Biochemist: What gives this site its character is a pair of histidines close together on one strand, beside a patch made of small and greasy side chains. The target is LpqH, a mycobacterial lipoprotein, and the binder is a nanobody. Here are both chains, each numbered straight through from its first residue.
Target, LpqH: MAAGAAVTIALLAGCSSPQPPTPPSAGVSINGGNALQTEAVECTQLQWSWTIDIGDTESGAKVNIDGSGQTPTATSVHIHNVGGFSGISSQGNGNADTRVSDQTFTITGTANGIDTDSARPASAQYKIVARC
Starting nanobody: QVQLVESGGGLVQPGGRLRLSCAASGFTSSIIVMQWYRQSPGTERELVAAIWTIDGITDYGDSVKGRFTISRDNAKTTVYLEMNSLKPEDTATYYCSATTKEETYWGRGTQVTVSS

The predicted pose of the binder on its target:
């Protein structure tokens, strides 16, 4: 690494500076298709509860998670105009399975709602992966 | 004999306000979401606002956010649209809709005209 000594010095200079924090990110898949990938993610924790806001007013999702038990439980999943689908999974309508590893939340299930453009009834299988 | 009946439309000056109502009756299946759509001649129908019945969460179209508010009464049979700071571009026929797991139902619409 003589060229590698110069590369090592450049890498060491990069390493001697504070690394920027990894930005939060999320993906939302609808019926197996990646319909939204974004860094517009806001994770809020209040005691044992988490709120994950993904995307914006045009396209996004919101997940509320109760972490007070032995396993985290998504109490609501709200999908707004992702892959042409808008829908809800909450309180016996739809379902949600929640897993957490290394500040990454994975929520999968079925939501009931509409085709956003036509308002026709629709159901979707969703997968939300959010890294806080 | 499902019915959705809109009311409250009319003529109003720019900057004015209106309150639309949508009375729902005859439903035998649970309503998942109630919505307001609007359409002007020569344009595609546009989502204005939605209220999800289970948790009361609301969604708005970008052009009306901050100016319009959707709500439901305590009996959950009527949905309202409060429209403030009205603009000429808000001129349209406003339609109420309600979606069950099986079907989406539409009202016949109420006209809103915003002009000087």
């Amino acid at each position: 690494m003589a060229a590698g000594a110069a590369v090592t010095i450049a890498l060491l200079a990069g390493c001697s500076s504070p690394q920027p924090p990894t930005p939060p990110s999320a993906g939302v898949s609808i019926n197996g298709g990646n319909a939204l990938q974004t860094e517009a993610v806001e994770c809020t924790q209040l005691q044992w509860s988490w709120t994950i806001d993904i995307g914006d007013t045009e396209s996004g999702a919101k997940v509320n998670i109760d972490g007070s038990g032995q396993t985290p439980t998504a109490t609501s999943v709200h999908i707004h105009n992702v892959g042409g689908f808008s829908g809800i999974s909450s309180q016996g309508n739809g379902n949600a399975d929640t897993r957490v590893s290394d500040q990454t939340f994975t929520i999968t299930g079925t939501a009931n709602g509409i085709d956003t453009d036509s308002a026709r009834p629709a159901s979707a299988q969703y997968k939300i992966v959010a890294r806080c | 004999q499902v019915q959705l009946v809109e009311s409250g439309g009319g003529l109003v000056q720019p900057g004015g306000r209106l309150r639309l109502s949508c009375a729902a009756s005859g439903f035998t299946s649970s309503i998942i979401v109630m919505q307001w759509y609007r359409q002007s001649p020569g344009t595609e129908r546009e989502l204005v606002a939605a209220i999800w019945t289970i948790d009361g969460i609301t969604d708005y179209g970008d052009s009306v956010k901050g100016r319009f508010t959707i709500s439901r009464d305590n009996a959950k049979t009527t949905v309202y649209l409060e429209m403030n700071s009205l603009k000429p571009e808000d001129t349209a026929t406003y339609y109420c809709s309600a979606t069950t797991k099986e079907e989406t139902y539409w009202g016949r619409g109420t006209q809103v005209t915003v002009s000087s």
How does it sit on the target?

Structural biologist: One caution first: the structures and the verdicts on binding here all come from computation, and none from an experiment. In the starting model, the binder's Trp52, in CDR2, hydrogen-bonds to target His78 and lies against Ser86, Gly87, Ile88 and Gly113. Its neighbors Ile54 and Asp55 meet Ile88, Ile57 meets His78, and Asp59 meets His80. In CDR3, the side chains of Thr99 and Thr104 hydrogen-bond to the backbone of target Ala119. Framework residue Tyr37 does the same at Thr116.

Biochemist: The first candidate has two CDR2 mutations, glutamine in place of Asp55 and threonine in place of Ile57. Does the pair strengthen binding to the target?

Structural biologist: No, binding is predicted to get much weaker. Asp55 rested on target Ile88 and Ile57 on His78, but the model no longer places either replacement reliably. Glutamine is close to aspartate in character but lacks its negative charge, which may matter here. The pair doesn't show which mutation does the harm.

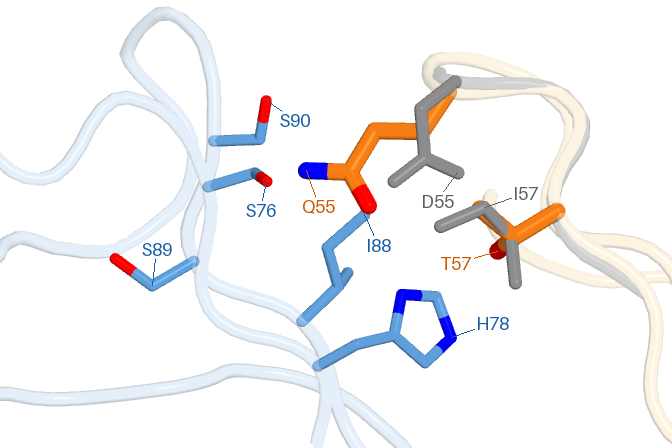
Glutamine in place of Asp55 and threonine in place of Ile57 (orange, old side chains gray), laid onto the earlier pose near target His78, Ile88 and Ser90 (blue). In every panel, a dashed line is a polar contact in that particular model; the description keeps to bonds found in a majority of the models.

Biochemist: Next, serine in place of Asp59 in CDR2, with valine in place of Thr104 in CDR3. Does this compromise binding relative to the running best, still the starting design?

Structural biologist: Yes, the prediction is that it does. Asp59 lay against target His80, and Ser59 has no lasting contact. Thr104 held the backbone of Ala119 through its side chain. Valine has no hydroxyl to do that, and it rests on Pro121 instead. Trp52 also loses its hydrogen bond to His78, and Tyr37 its bond to Thr116. The lost polar contacts probably contribute, though the two mutations can't be separated.

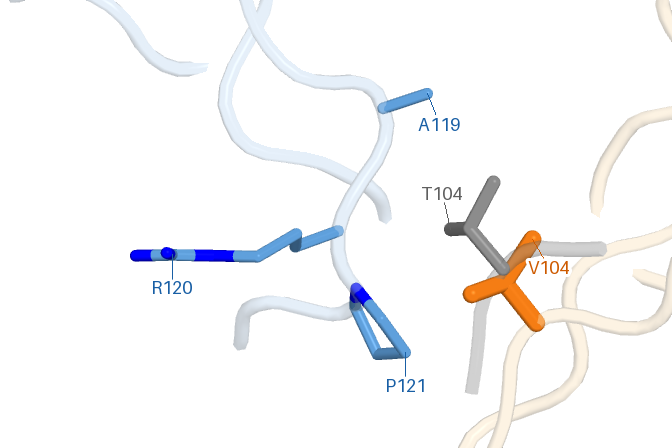
Valine in place of Thr104, with target Ala119, Arg120 and Pro121.

Biochemist: Then leucine in place of Ile32 in CDR1, together with leucine in place of Asp59. Would that be a gain or a loss for binding to the target?

Structural biologist: A loss, by the prediction. Leu32 does settle against target Asn112, where Ile32 had only marginal contact. Leu59, however, makes just glancing contacts around His80, and Asp55 comes away from Ile88. Swapping a charged side chain for a greasy one beside the histidines is a plausible cause, but not an isolated one.

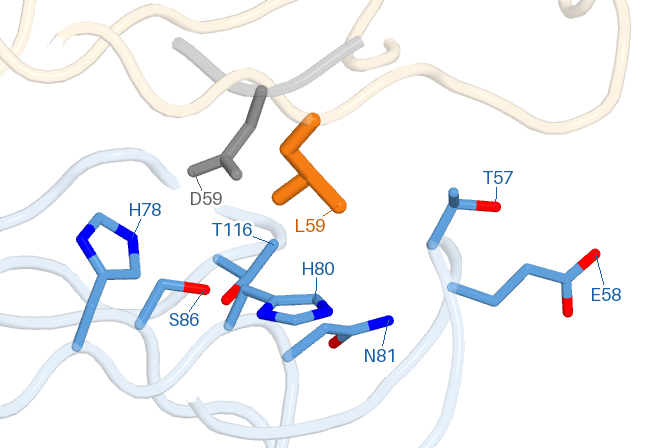
Leucine in place of Asp59, with target Glu58, His78 and His80.

Biochemist: Now proline in place of Ile32, and leucine in place of Lys101 in CDR3. Does this candidate strengthen the binding?

Structural biologist: No, it is expected to bind far more weakly. Neither new side chain has a dependable position in the model. Ile32 and Lys101 both had only slight contact with the target, at Asn112 among others, so the contacts don't explain so large a drop. The running best stands.

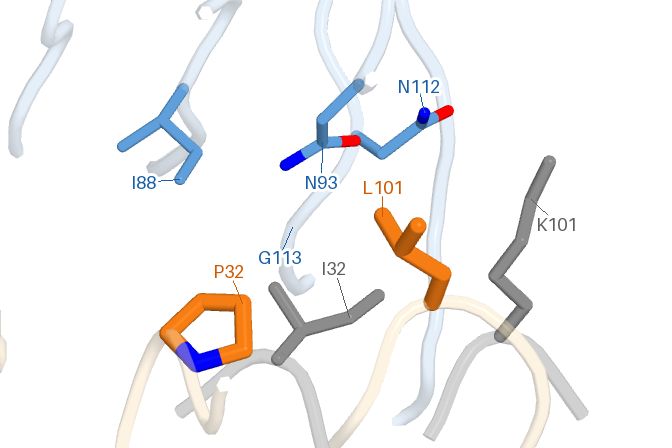
Proline in place of Ile32 and leucine in place of Lys101, with target Ile88, Asn93, Asn112 and Gly113.

Biochemist: Back to position 55, with leucine in place of Asp55 and arginine in place of Lys101. Does that compromise binding relative to the running best?

Structural biologist: Yes, and severely, according to the prediction. Asp55 had packed against target Ile88, yet a greasy leucine facing that isoleucine finds no settled position, and neither does Arg101. Arginine keeps lysine's positive charge, whereas leucine discards aspartate's negative one, so position 55 is the likelier culprit.

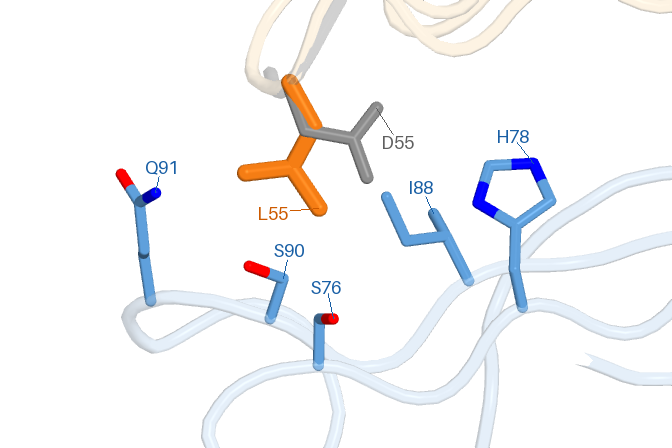
Leucine in place of Asp55, laid onto the earlier pose near target His78, Ile88, Ser90 and Gln91.

Biochemist: The next candidate carries phenylalanine in place of Ile32 and isoleucine in place of Glu103, in CDR3. Is it a gain or a loss?

Structural biologist: A large loss, as modelled. Phe32 gains packing on target Asn112, and Ile103 stays at the edge of Pro121, much as Glu103 did. Elsewhere, Thr99 loses its hydrogen bond to the backbone of Ala119. That is a real cost, but the contacts don't fully account for the size of the drop.

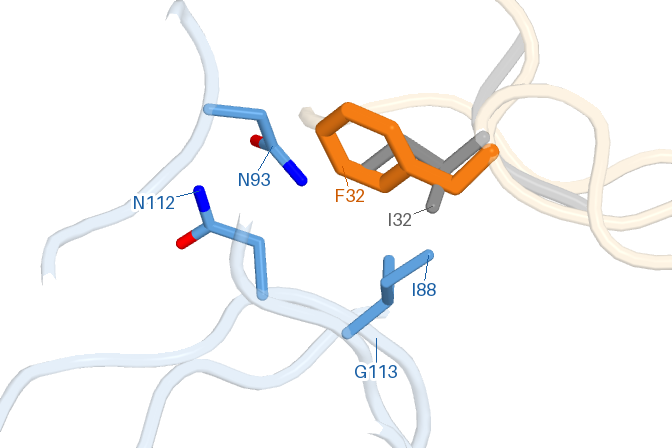
Phenylalanine in place of Ile32, with target Ile88, Asn93, Asn112 and Gly113.

Biochemist: Two trims follow: alanine in place of Val33 in CDR1, and valine in place of Ile54 in CDR2. Do they strengthen the binding?

Structural biologist: Yes, they are predicted to strengthen it, and this candidate becomes the running best. Val33 had only brushed target Ile114, and Ala33 has no steady contact. Val54 still covers Ile88 and Gln91. Around them, Gln35 now packs on Ile114, Tyr37 adds a hydrogen bond to the backbone of Ala119, and Asp55 gains one to Ser90. Trp52 gives up His78 in exchange. Less bulk may let the neighbors settle closer, but the two trims share the credit.

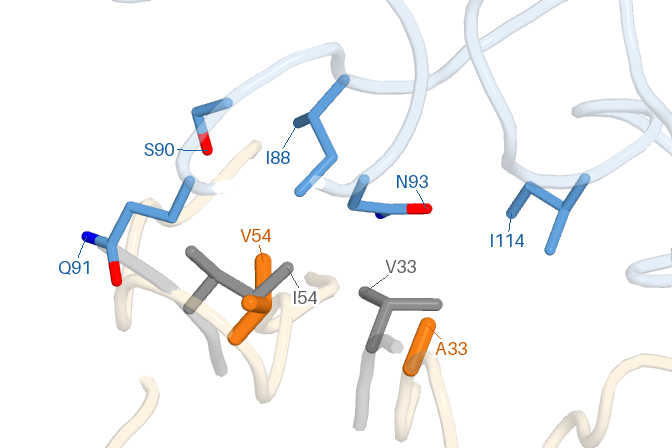
Alanine in place of Val33 and valine in place of Ile54, with target Ile88, Ser90, Gln91 and Ile114.

Biochemist: From that new running best, leucine replaces Trp52 in CDR2 and tyrosine replaces Glu102 in CDR3. Does this compromise binding?

Structural biologist: Yes, drastically, by the prediction. Trp52 was spread over target Ser86, Gly87, Ile88 and Gly113. Leucine is greasy too, but smaller and not aromatic, and it probably can't cover that surface. Neither Leu52 nor Tyr102 is placed with confidence. Glu102 had only grazed Pro121, so the tryptophan looks like the heavier loss.

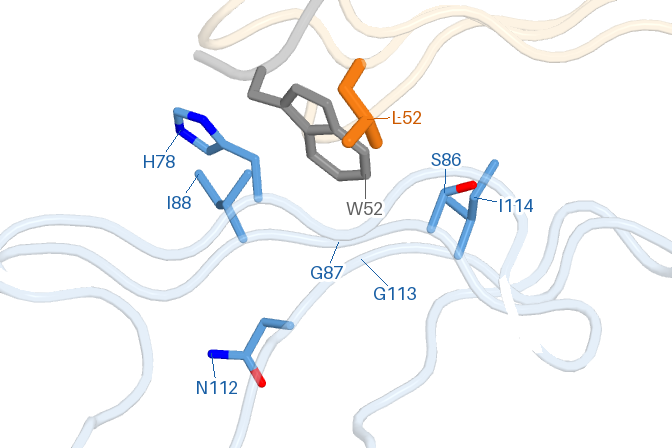
Leucine in place of Trp52, with target His78, Gly87, Ile88 and Gly113.

Biochemist: Next come two CDR3 mutations, tyrosine in place of Thr100 and aspartate in place of Glu103. A gain or a loss for binding?

Structural biologist: A heavy loss, the model suggests. Thr100 and Glu103 each had only a light touch on target Pro121, and neither replacement finds a clear position. Such faint contacts don't explain the drop, and the pair leaves the blame open.

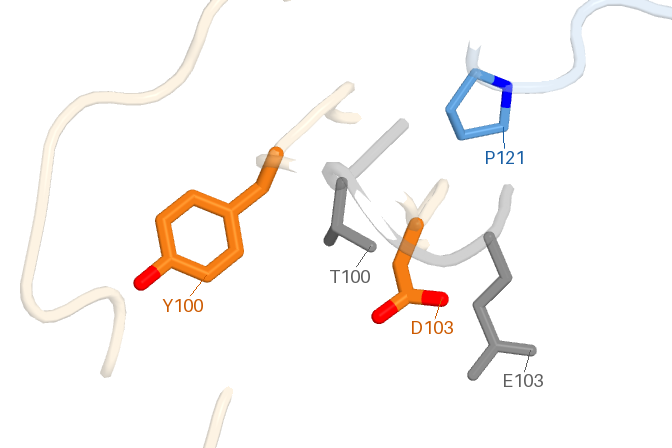
Tyrosine in place of Thr100 and aspartate in place of Glu103, with target Pro121.

Biochemist: Leucine in place of Ser97 and tryptophan in place of Thr100, both in CDR3, come next. Does this candidate strengthen binding to the target?

Structural biologist: No, binding is predicted to become much weaker. Ser97 sat at the margin of target Ala119 and Thr100 at that of Pro121, and the model loses track of both replacements. Each is much bulkier than what it replaces, so crowding is a reasonable guess.

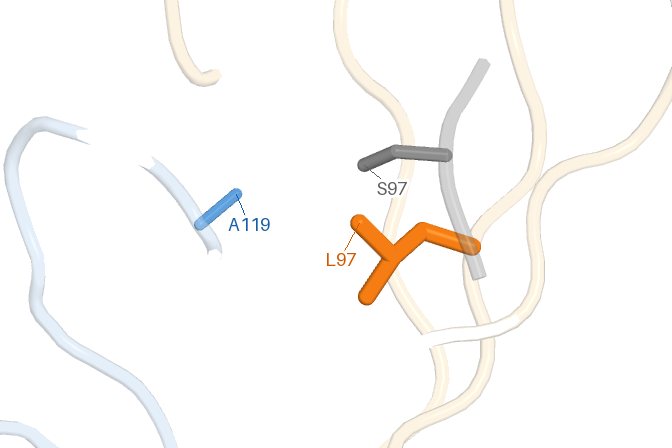
Leucine in place of Ser97, with target Ala119.

Biochemist: Now arginine in place of Asp55, with serine in place of Thr104. Is binding compromised relative to the running best?

Structural biologist: Yes, very badly, in the computed ranking. Asp55 now hydrogen-bonds to target Ser90, and arginine reverses its charge. Thr104 bonds to the backbone of Ala119, and although serine keeps a hydroxyl, neither new residue is confidently placed. The charge reversal is the more drastic change and the likelier cause.

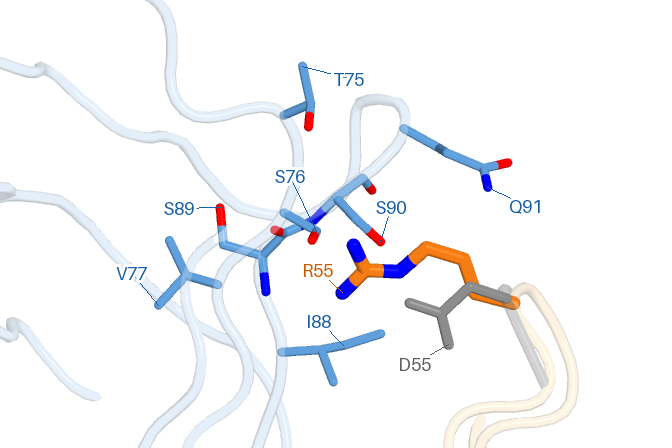
Arginine in place of Asp55, laid onto the earlier pose near target Ser76, Ile88, Ser90 and Gln91.

Biochemist: Then arginine in place of Lys101 and leucine in place of Glu102. Would that be a gain or a loss?

Structural biologist: Neither one: predicted binding is about level, and the running best is kept. Arg101 picks up a hydrogen bond to target Asn93, while Leu102 stays on the fringe of Pro121, as Glu102 did. The extra bond brings no visible benefit, and the contacts don't say why.

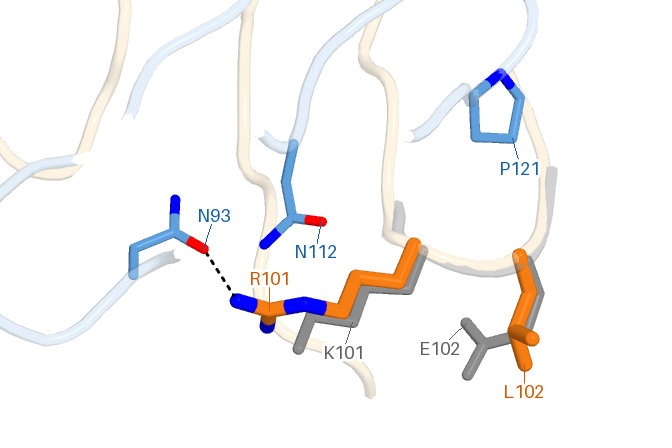
Arginine in place of Lys101 and leucine in place of Glu102, with target Asn93, Asn112 and Pro121.

Biochemist: Valine in place of Ile32, with glycine in place of Glu102. Does this strengthen the binding?

Structural biologist: No, binding is expected to stay about the same, so nothing is carried forward. Ile32 packs on target Gly113 in the running best, and the slightly smaller Val32 loses that contact. Gly102 still skims Pro121. Neither the Gly113 contact nor the glutamate side chain seems to carry much weight.

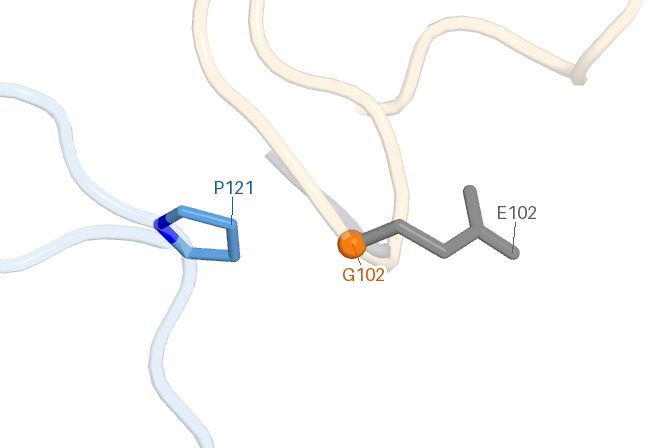
Glycine in place of Glu102, with target Pro121.

Biochemist: Histidine in place of Ile32 and valine in place of Thr100. Does that compromise binding relative to the running best?

Structural biologist: Yes, by a wide margin in the prediction. Ile32's packing on target Gly113 and Thr100's faint touch on Pro121 both give way to side chains without a trustworthy position. Histidine is more polar than isoleucine and may suit that spot poorly, but Val100 could be equally at fault.

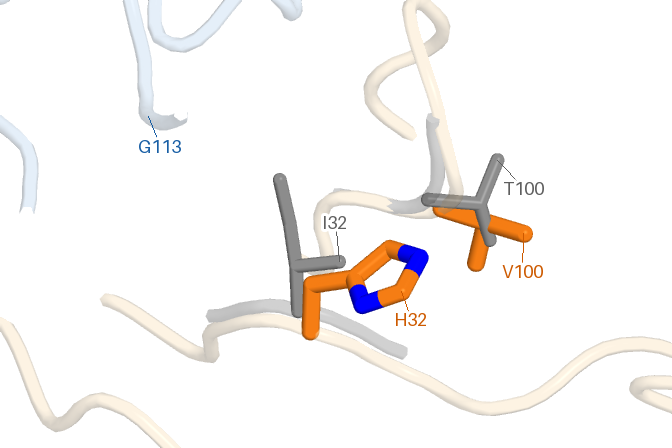
Histidine in place of Ile32 and valine in place of Thr100, laid onto the earlier pose near target Gly113.

Biochemist: Next, tyrosine in place of Asp59 and valine in place of Ser97. A gain or a loss for binding?

Structural biologist: A loss, the prediction says. In the running best, Asp59 hydrogen-bonds to target His78 and His80. Tyr59 still packs on His80 but makes neither bond, probably because an aromatic ring doesn't replace the acid. Val97 keeps Ser97's slight contact with Ala119. Asp55 also loses its bond to Ser90, and Trp106 its packing on Ala119.

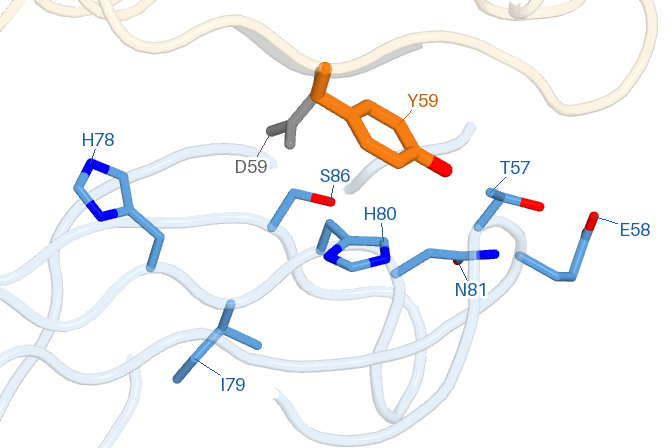
Tyrosine in place of Asp59, with target Glu58, His78, His80 and Ser86.

Biochemist: Glutamate in place of Ile57 in CDR2, and aspartate in place of Glu103 in CDR3. Does this pair strengthen the binding?

Structural biologist: Yes, it is predicted to, and it becomes the running best. Glu57 still packs on target His78, as Ile57 did. Asp103 forms a salt bridge with Arg120, where Glu103 had merely grazed Pro121. Attraction between those opposite charges is a likely contributor, though Glu57 may help as well.

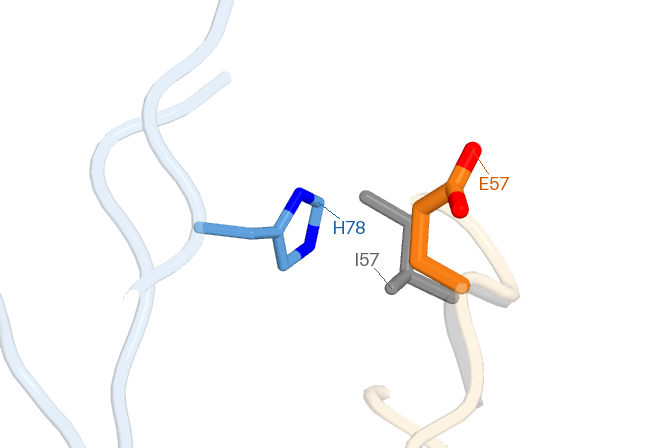
Glutamate in place of Ile57, with target His78.

Biochemist: So which design finishes on top?

Structural biologist: This one, with alanine at 33, valine at 54, glutamate at 57 and aspartate at 103. It is predicted to bind far better than the start.
Final nanobody: QVQLVESGGGLVQPGGRLRLSCAASGFTSSIIAMQWYRQSPGTERELVAAIWTVDGETDYGDSVKGRFTISRDNAKTTVYLEMNSLKPEDTATYYCSATTKEDTYWGRGTQVTVSS

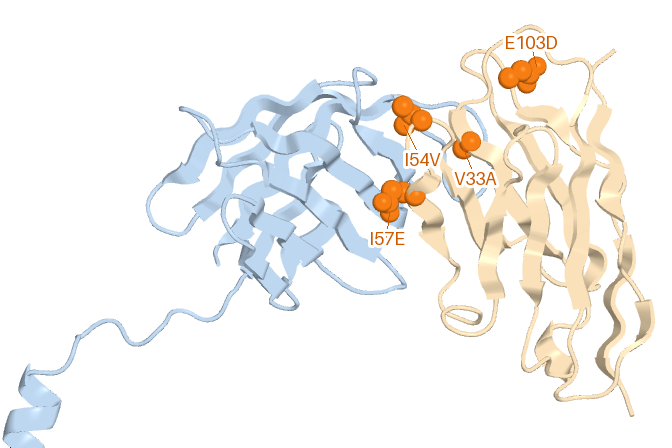
The whole final complex, target pale blue and binder pale orange, with the side chains that differ from the start as orange spheres.

Biochemist: What does this target want from a binder?

Structural biologist: The predictions favor acids facing the histidine strand. Asp55 should stay: glutamine, leucine and arginine all fare far worse there, albeit always alongside a second mutation. Asp59 should stay too, since serine, leucine and tyrosine each come with a loss. At 57, glutamate appears in a gain and threonine in a large loss, both in pairs.

Over Ile88 and Gly113, keep the broad aromatic Trp52, with a compact valine at 54 beside it. Position 32 tolerates valine, but the candidates with leucine, proline, phenylalanine or histidine all lose.

Biochemist: And CDR3?

Structural biologist: Keep Thr99 and Thr104, whose side chains hold the backbone of Ala119. Avoid changing Thr100: tyrosine, tryptophan and valine all accompany large losses, for reasons the contacts don't show. Bulkier residues at 97 also appear only in losing pairs. Position 102 looks permissive, as leucine and glycine both leave binding level. Aspartate at 103 can reach Arg120, and since it appears in both a losing and a winning pair, Tyr100 is the likelier problem in the losing one.

One untested spot remains: the binder's Asp62 bonds to target Thr57 but sits near Glu58, which is also negative.